The nanobody in this exercise covers a mostly helical surface of 7,8-dihydroneopterin aldolase from an Oscillospiraceae bacterium, where charged and hydrophobic side chains lie close together. All structures and effects below come from computer prediction, and none has been confirmed by experiment.

Target sequence: MEECETMTSDRIIIKGLEIFAHHGVLPEEKRDGQYFYLDIELSVDLSAASVSDELGDTINYDEVCRIAGEVMTASVYDLIEKAAGEVCTALLKAFPTVEQVDLTLRKPSAPVCRKVDYAAVRLVRGRI

Starting nanobody: QVQLVESGGGSVQAGGSLRLSCAASGYDVIKMPMGWFRQAPGKEREGVAALFGLTDTTYYADSVKGRFTVSLDNAKNTVYLQMNSLKPEDTALYYCAAARGFGRLNIDPEEYDYWGQGTQVTVSA

Residues are numbered sequentially along each chain, without an antibody numbering scheme. Mutations are always in the nanobody, and each mutant is built on and compared with the baseline, the best design so far.

## Mutant 1

Problem: What do Tyr27Asn in CDR1 and Gly103Leu in CDR3 do together?

Solution: Predicted affinity falls. Tyr27 packs against and hydrogen-bonds to target Glu63 and Arg66, whereas the shorter Asn only grazes Glu63. Leu103 gains packing on target Thr73, but Phe52 loses its contact with target Val71.

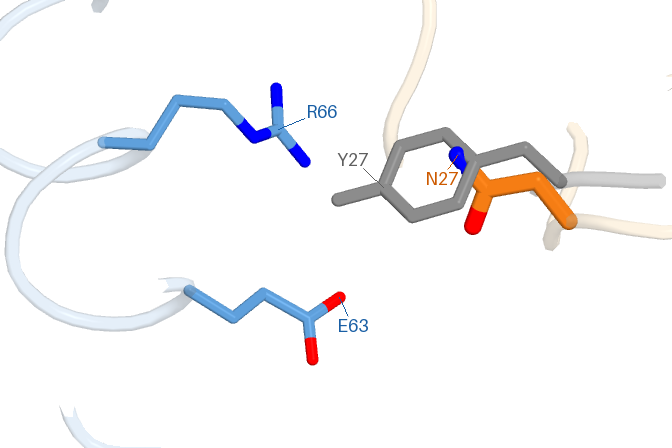
Tyr27Asn beside Glu63 and Arg66, with the old side chain gray, the new one orange and target residues blue. Throughout, dashed lines are the polar contacts of just the one model drawn; some don't hold up in repeat predictions, and the text doesn't count them.

## Mutant 2

Problem: How does Lys31Leu in CDR1 fare with Thr55Asp in CDR2?

Solution: The mutant is far inferior by the score and has no reliable pose. Leu cannot reproduce Lys31's salt bridge to target Glu63, and Asp puts a charge where Thr55 rests on hydrophobic target Val71. Either could contribute.

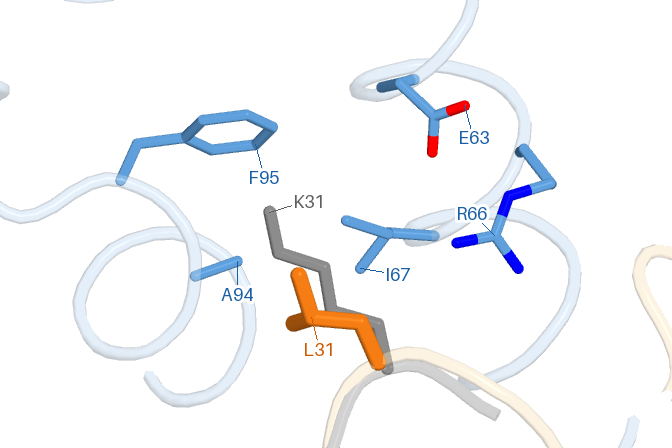
Lys31Leu with target Glu63, Arg66, Ile67, Ala94 and Phe95.

## Mutant 3

Problem: What follows from Tyr27Gln with Asp56Glu in CDR2?

Solution: This is a poorer predicted binder. Gln27 merely brushes target Arg66. Glu56 keeps the negative charge but loses Asp56's salt bridge to target Lys93, suggesting that length matters too.

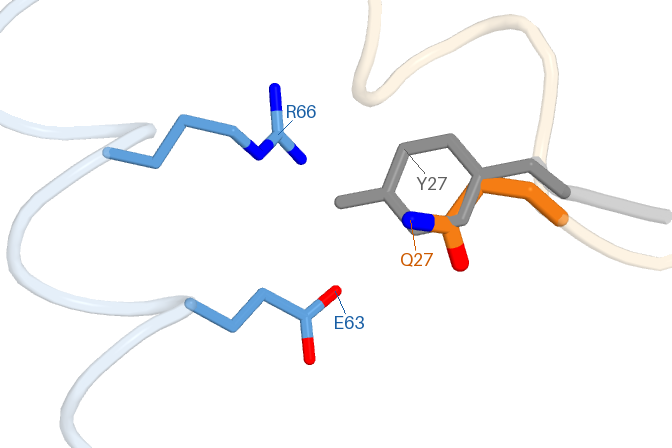
Tyr27Gln near target Glu63 and Arg66.

## Mutant 4

Problem: Suppose we combine Lys31Ile with Arg104Met in CDR3?

Solution: Predicted affinity falls sharply, and the model cannot place the nanobody with confidence. Lys31's salt bridge is again impossible. Arg104 bonds to target Thr73 backbone to backbone, which Met could also do, so suspicion leans toward position 31 without proof.

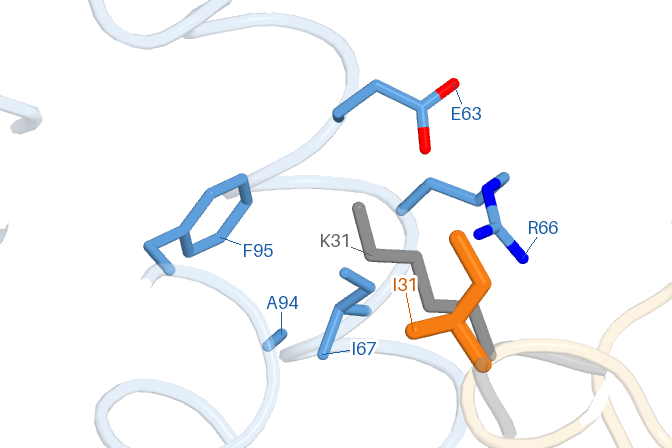
Lys31Ile among target Glu63, Arg66, Ile67, Ala94 and Phe95.

## Mutant 5

Problem: What is the effect of Phe52Val and Leu54Asn, both in CDR2?

Solution: The result is a much poorer predicted binder whose pose is uncertain. In the baseline, Phe52 covers target Glu70, Val71 and Ala74, while Leu54 nestles among target Ile67, Ala90, Lys93 and Ala94. A smaller residue and a polar one probably give up much of this hydrophobic contact.

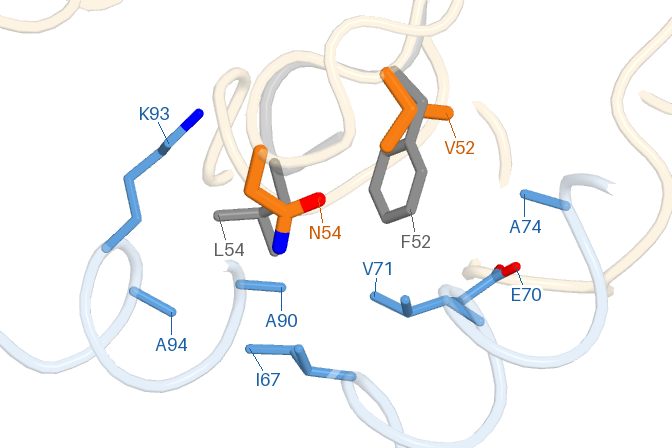
Phe52Val and Leu54Asn laid onto the earlier pose, near target Ile67, Val71, Ala74 and Ala90.

## Mutant 6

Problem: What about Leu54Thr alone?

Solution: By the score it is far inferior, and no dependable pose emerges. This time one mutation is responsible. Thr is shorter and more polar than Leu, and presumably cannot fill the hollow between target Ile67, Ala90 and Ala94.

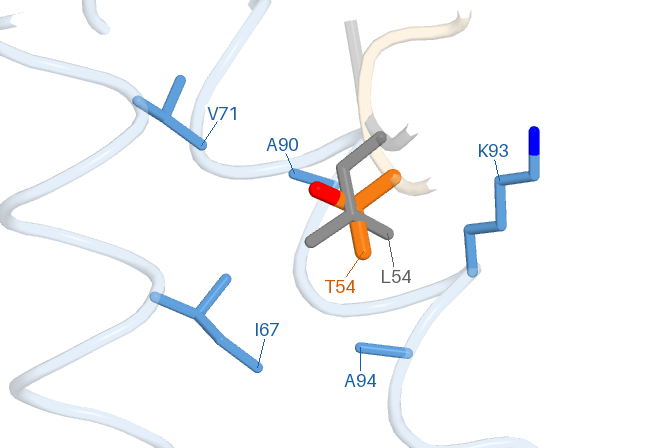
Leu54Thr with target Ile67, Val71, Ala90, Lys93 and Ala94.

## Mutant 7

Problem: What does Arg100Trp in CDR3 do?

Solution: Predicted affinity rises, and this becomes the baseline. Arg100 offers target Arg66 a backbone hydrogen bond, whereas Trp100 packs against it. An aromatic ring suits an arginine neighbour, and removing a like charge may also help. Arg104 additionally gains packing on target Val76.

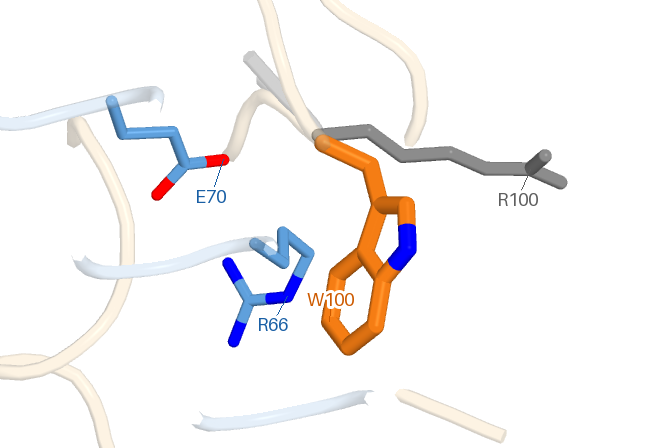
Arg100Trp beside target Arg66 and Glu70.

## Mutant 8

Problem: How do Gly53Ser and Leu54Tyr perform in CDR2?

Solution: They give a far poorer predicted binder with no trustworthy placement. Gly53 makes a backbone hydrogen bond to target Lys93, which a side chain might disturb, and Tyr may be too bulky for Leu54's hollow.

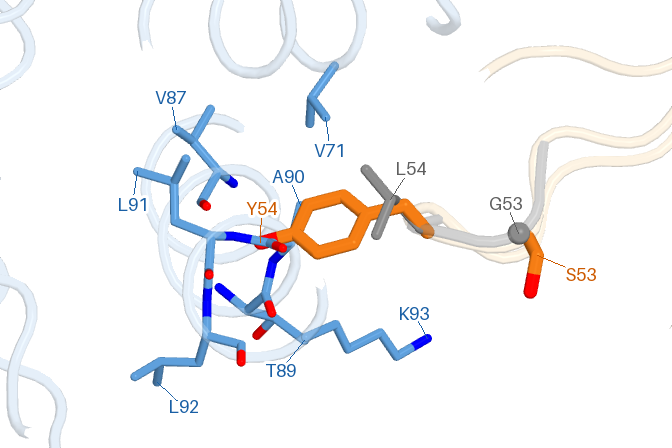
Gly53Ser and Leu54Tyr laid onto the earlier pose, near target Val71, Ala90 and Lys93.

## Mutant 9

Problem: What happens with Tyr27Phe?

Solution: It is inferior by the score. Phe lacks only the hydroxyl, yet keeps no steady contact with the target. The hydrogen bonds to target Glu63 and Arg66 apparently hold the ring in place.

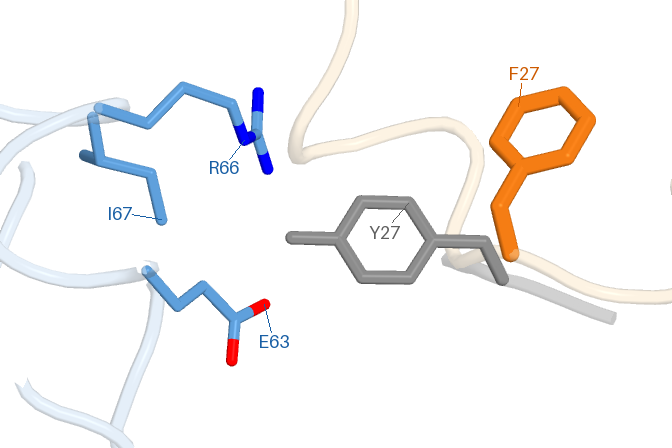
Tyr27Phe near target Glu63, Arg66 and Ile67.

## Mutant 10

Problem: Where does Phe52Met with Trp100His take us?

Solution: Predicted affinity falls. Met52 makes no lasting contact where Phe packs, and His100 only skims target Arg66. Nearby contacts shift both ways, with Phe102 gaining target Val71 and Tyr27 losing packing on Arg66. Both sites may prefer a broad ring.

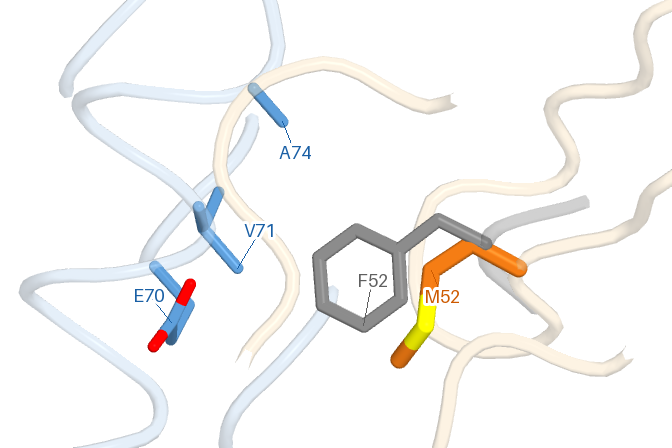
Phe52Met with target Glu70, Val71 and Ala74.

## Mutant 11

Problem: How does CDR1 respond to Tyr27Asp and Lys31Ile?

Solution: The mutant is far inferior by the score, without a credible pose. Both native residues engage target Glu63. Removing Lys31's positive charge while adding a negative one beside that glutamate is plausibly repulsive.

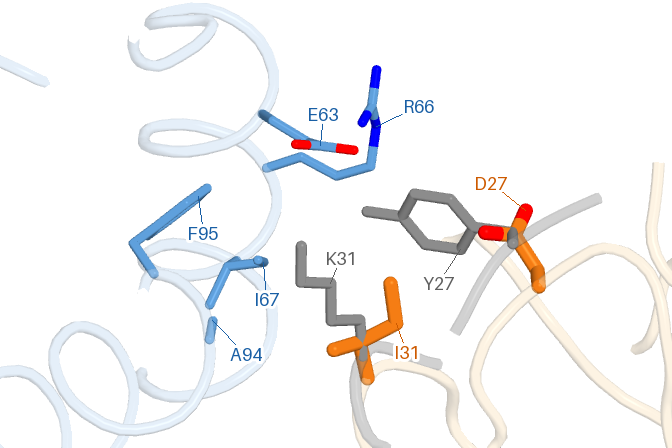
Tyr27Asp and Lys31Ile around target Glu63, Arg66 and Ile67.

## Mutant 12

Problem: What comes of Lys31Leu with Gly101Arg in CDR3?

Solution: This is a poorer predicted binder. Leu31 still packs on target Ile67 and Ala94 but loses the Glu63 salt bridge, so the pose can survive without that bridge. Arg101 gives up Gly101's backbone hydrogen bond to target Glu70, while Phe102 gains one.

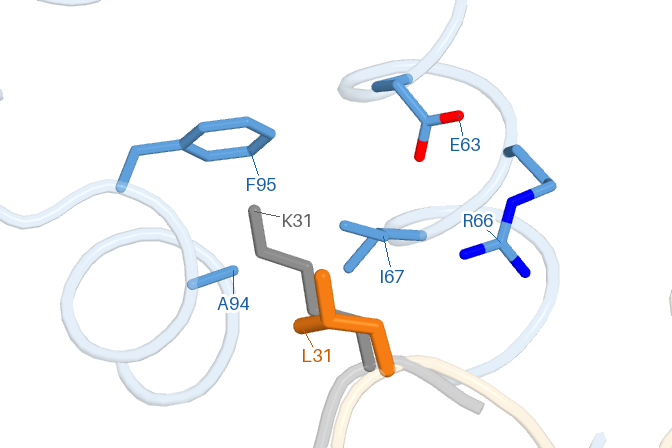
Lys31Leu beside target Glu63, Arg66, Ile67, Ala94 and Phe95.

## Mutant 13

Problem: What do we get from Thr55Ile with Glu111Ser in CDR3?

Solution: The pair is superior by the score and is carried forward. Ile55 packs on target Val71 as Thr does, perhaps as a better hydrophobic match. Position 111 has no steady target contact before or after, and Lys31 loses a backbone bond to target Arg66. The contacts do not settle which mutation helps.

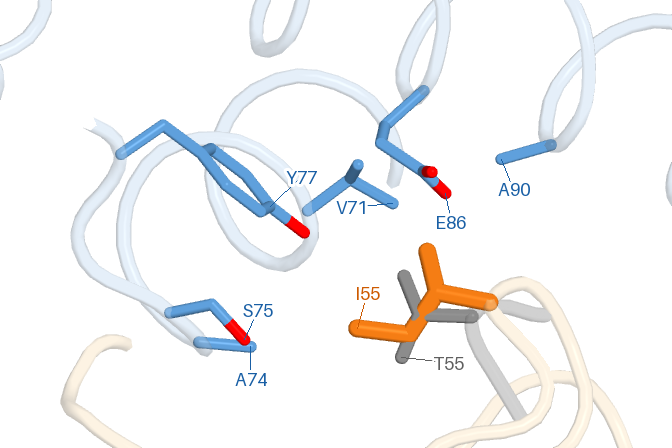
Thr55Ile near target Val71, Ala74, Tyr77 and Ala90.

## Mutant 14

Problem: How do Arg104Lys and Leu105Ile fare in CDR3?

Solution: Predicted affinity falls. Lys104 loses Arg's backbone bond to target Thr73 and its packing on Val76. Ile105 keeps the backbone bond to target Ala74 and adds packing there, so position 104 seems the likelier cause.

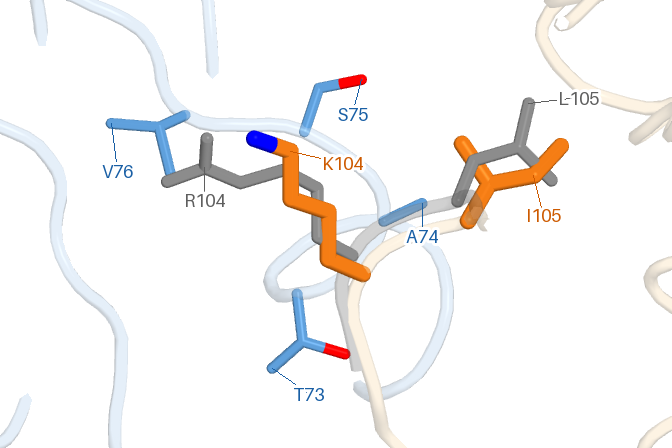
Arg104Lys and Leu105Ile along target Thr73, Ala74, Ser75 and Val76.

## Mutant 15

Problem: What is the result of Leu54Arg with Ile55Val?

Solution: We get a much poorer predicted binder that the model cannot position reliably. Arg would bring a long, charged side chain into Leu54's hydrophobic hollow, near target Lys93. That probably matters more than shortening the residue on target Val71.

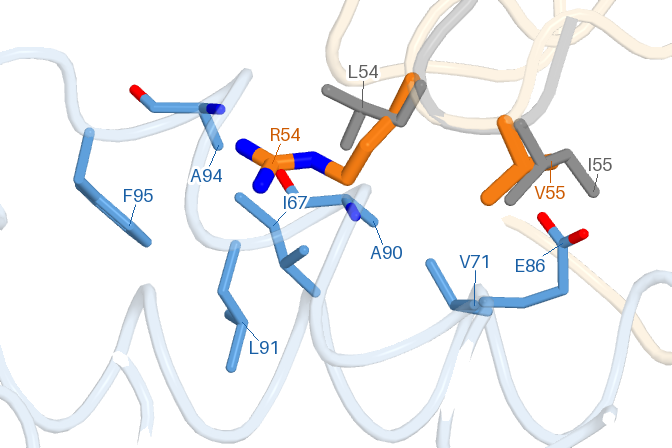
Leu54Arg and Ile55Val laid onto the earlier pose, near target Ile67, Val71, Ala90 and Ala94.

## Mutant 16

Problem: What if Gly101Arg is paired with Phe102Met?

Solution: This is a better predicted binder and the new baseline. Arg101 contacts target Arg66 and Glu70 only lightly. Met102 trades Phe's packing on target Arg66, Gly69, Glu70 and Thr73 for a backbone hydrogen bond to Glu70. Lys31 and Trp100 gain backbone bonds to Arg66, while Gly103 loses one to Thr73. The loop may sit better, but neither mutation can be credited alone.

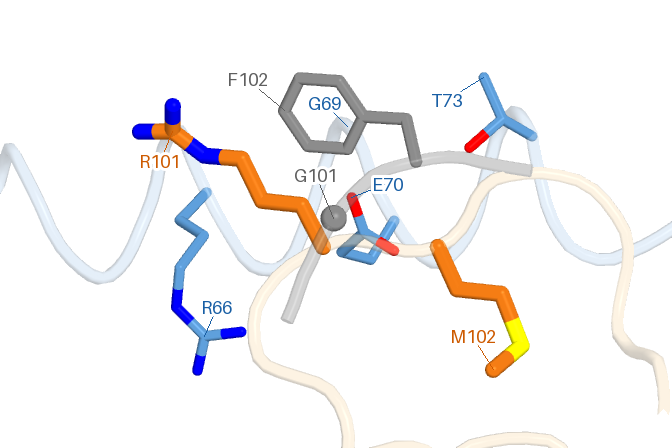
Gly101Arg and Phe102Met with target Arg66, Gly69, Glu70 and Thr73.

## Mutant 17

Problem: What do Asp56Gln and Trp100Glu do?

Solution: The mutant is inferior by the score. Neutral Gln56 loses the salt bridge to target Lys93. Glu100 keeps the backbone bond to target Arg66 but loses Trp's packing, and forms no salt bridge despite its complementary charge.

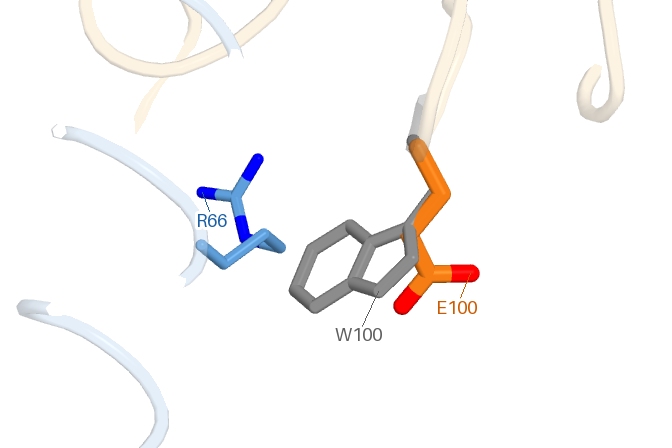
Trp100Glu beside target Arg66.

## Mutant 18

Problem: How does Arg101Tyr perform with Gly103Ser?

Solution: Predicted affinity falls. Tyr101 packs on target Arg66 and Ser103 gains a backbone bond to target Thr73, where both predecessors touch only lightly. Other contacts appear too, although Arg104 loses its backbone bond to Thr73. The contacts do not clearly explain the decline.

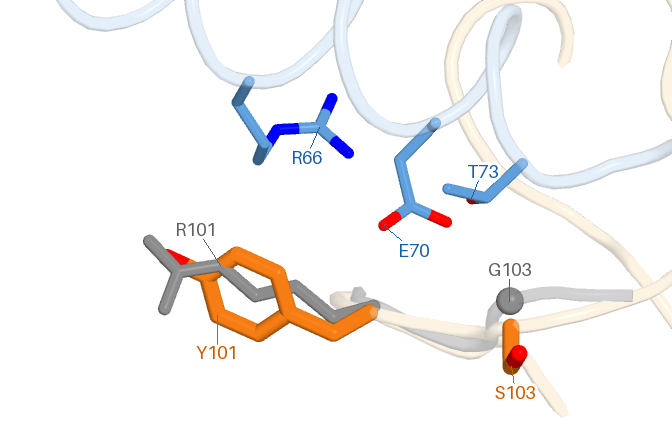
Arg101Tyr and Gly103Ser near target Arg66, Glu70 and Thr73.

## What this target wants

The best design is mutant 16, carrying Thr55Ile, Arg100Trp, Gly101Arg, Phe102Met and Glu111Ser. It is far superior to the start by the score, and its predicted interface is confident.

Final nanobody: QVQLVESGGGSVQAGGSLRLSCAASGYDVIKMPMGWFRQAPGKEREGVAALFGLIDTTYYADSVKGRFTVSLDNAKNTVYLQMNSLKPEDTALYYCAAAWRMGRLNIDPESYDYWGQGTQVTVSA

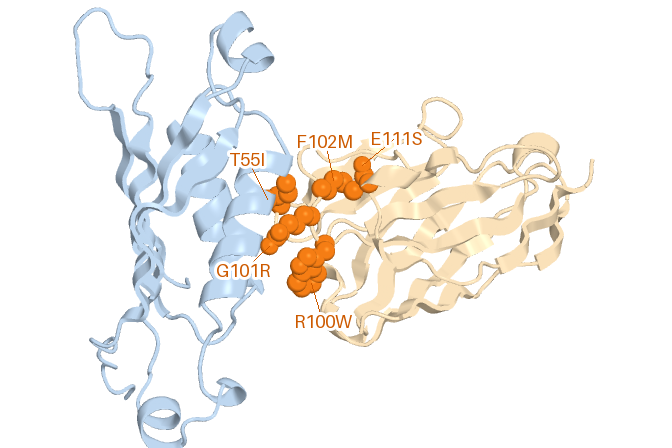
The final complex, with the target pale blue, the nanobody pale orange and side chains differing from the start as orange spheres.

Around target Glu63 and Arg66, the predictions favor Tyr27 with its hydroxyl, a positive Lys31 and the broad ring of Trp100. On the hydrophobic patch, they favor Leu54 between target Ile67, Ala90 and Ala94, with Phe52 and Ile55 against target Val71. Short, acidic Asp56 suits target Lys93. In CDR3, they favor the Arg101 and Met102 pair and the retention of Arg104, with backbone bonds to target Glu70, Thr73 and Ala74.

Above all, the predictions argue against polar, charged or bulky replacements for Leu54, since every mutant changing it loses a reliable pose. They also disfavor removing Lys31's charge, and they warn that conservative swaps such as Tyr27Phe can cost predicted affinity.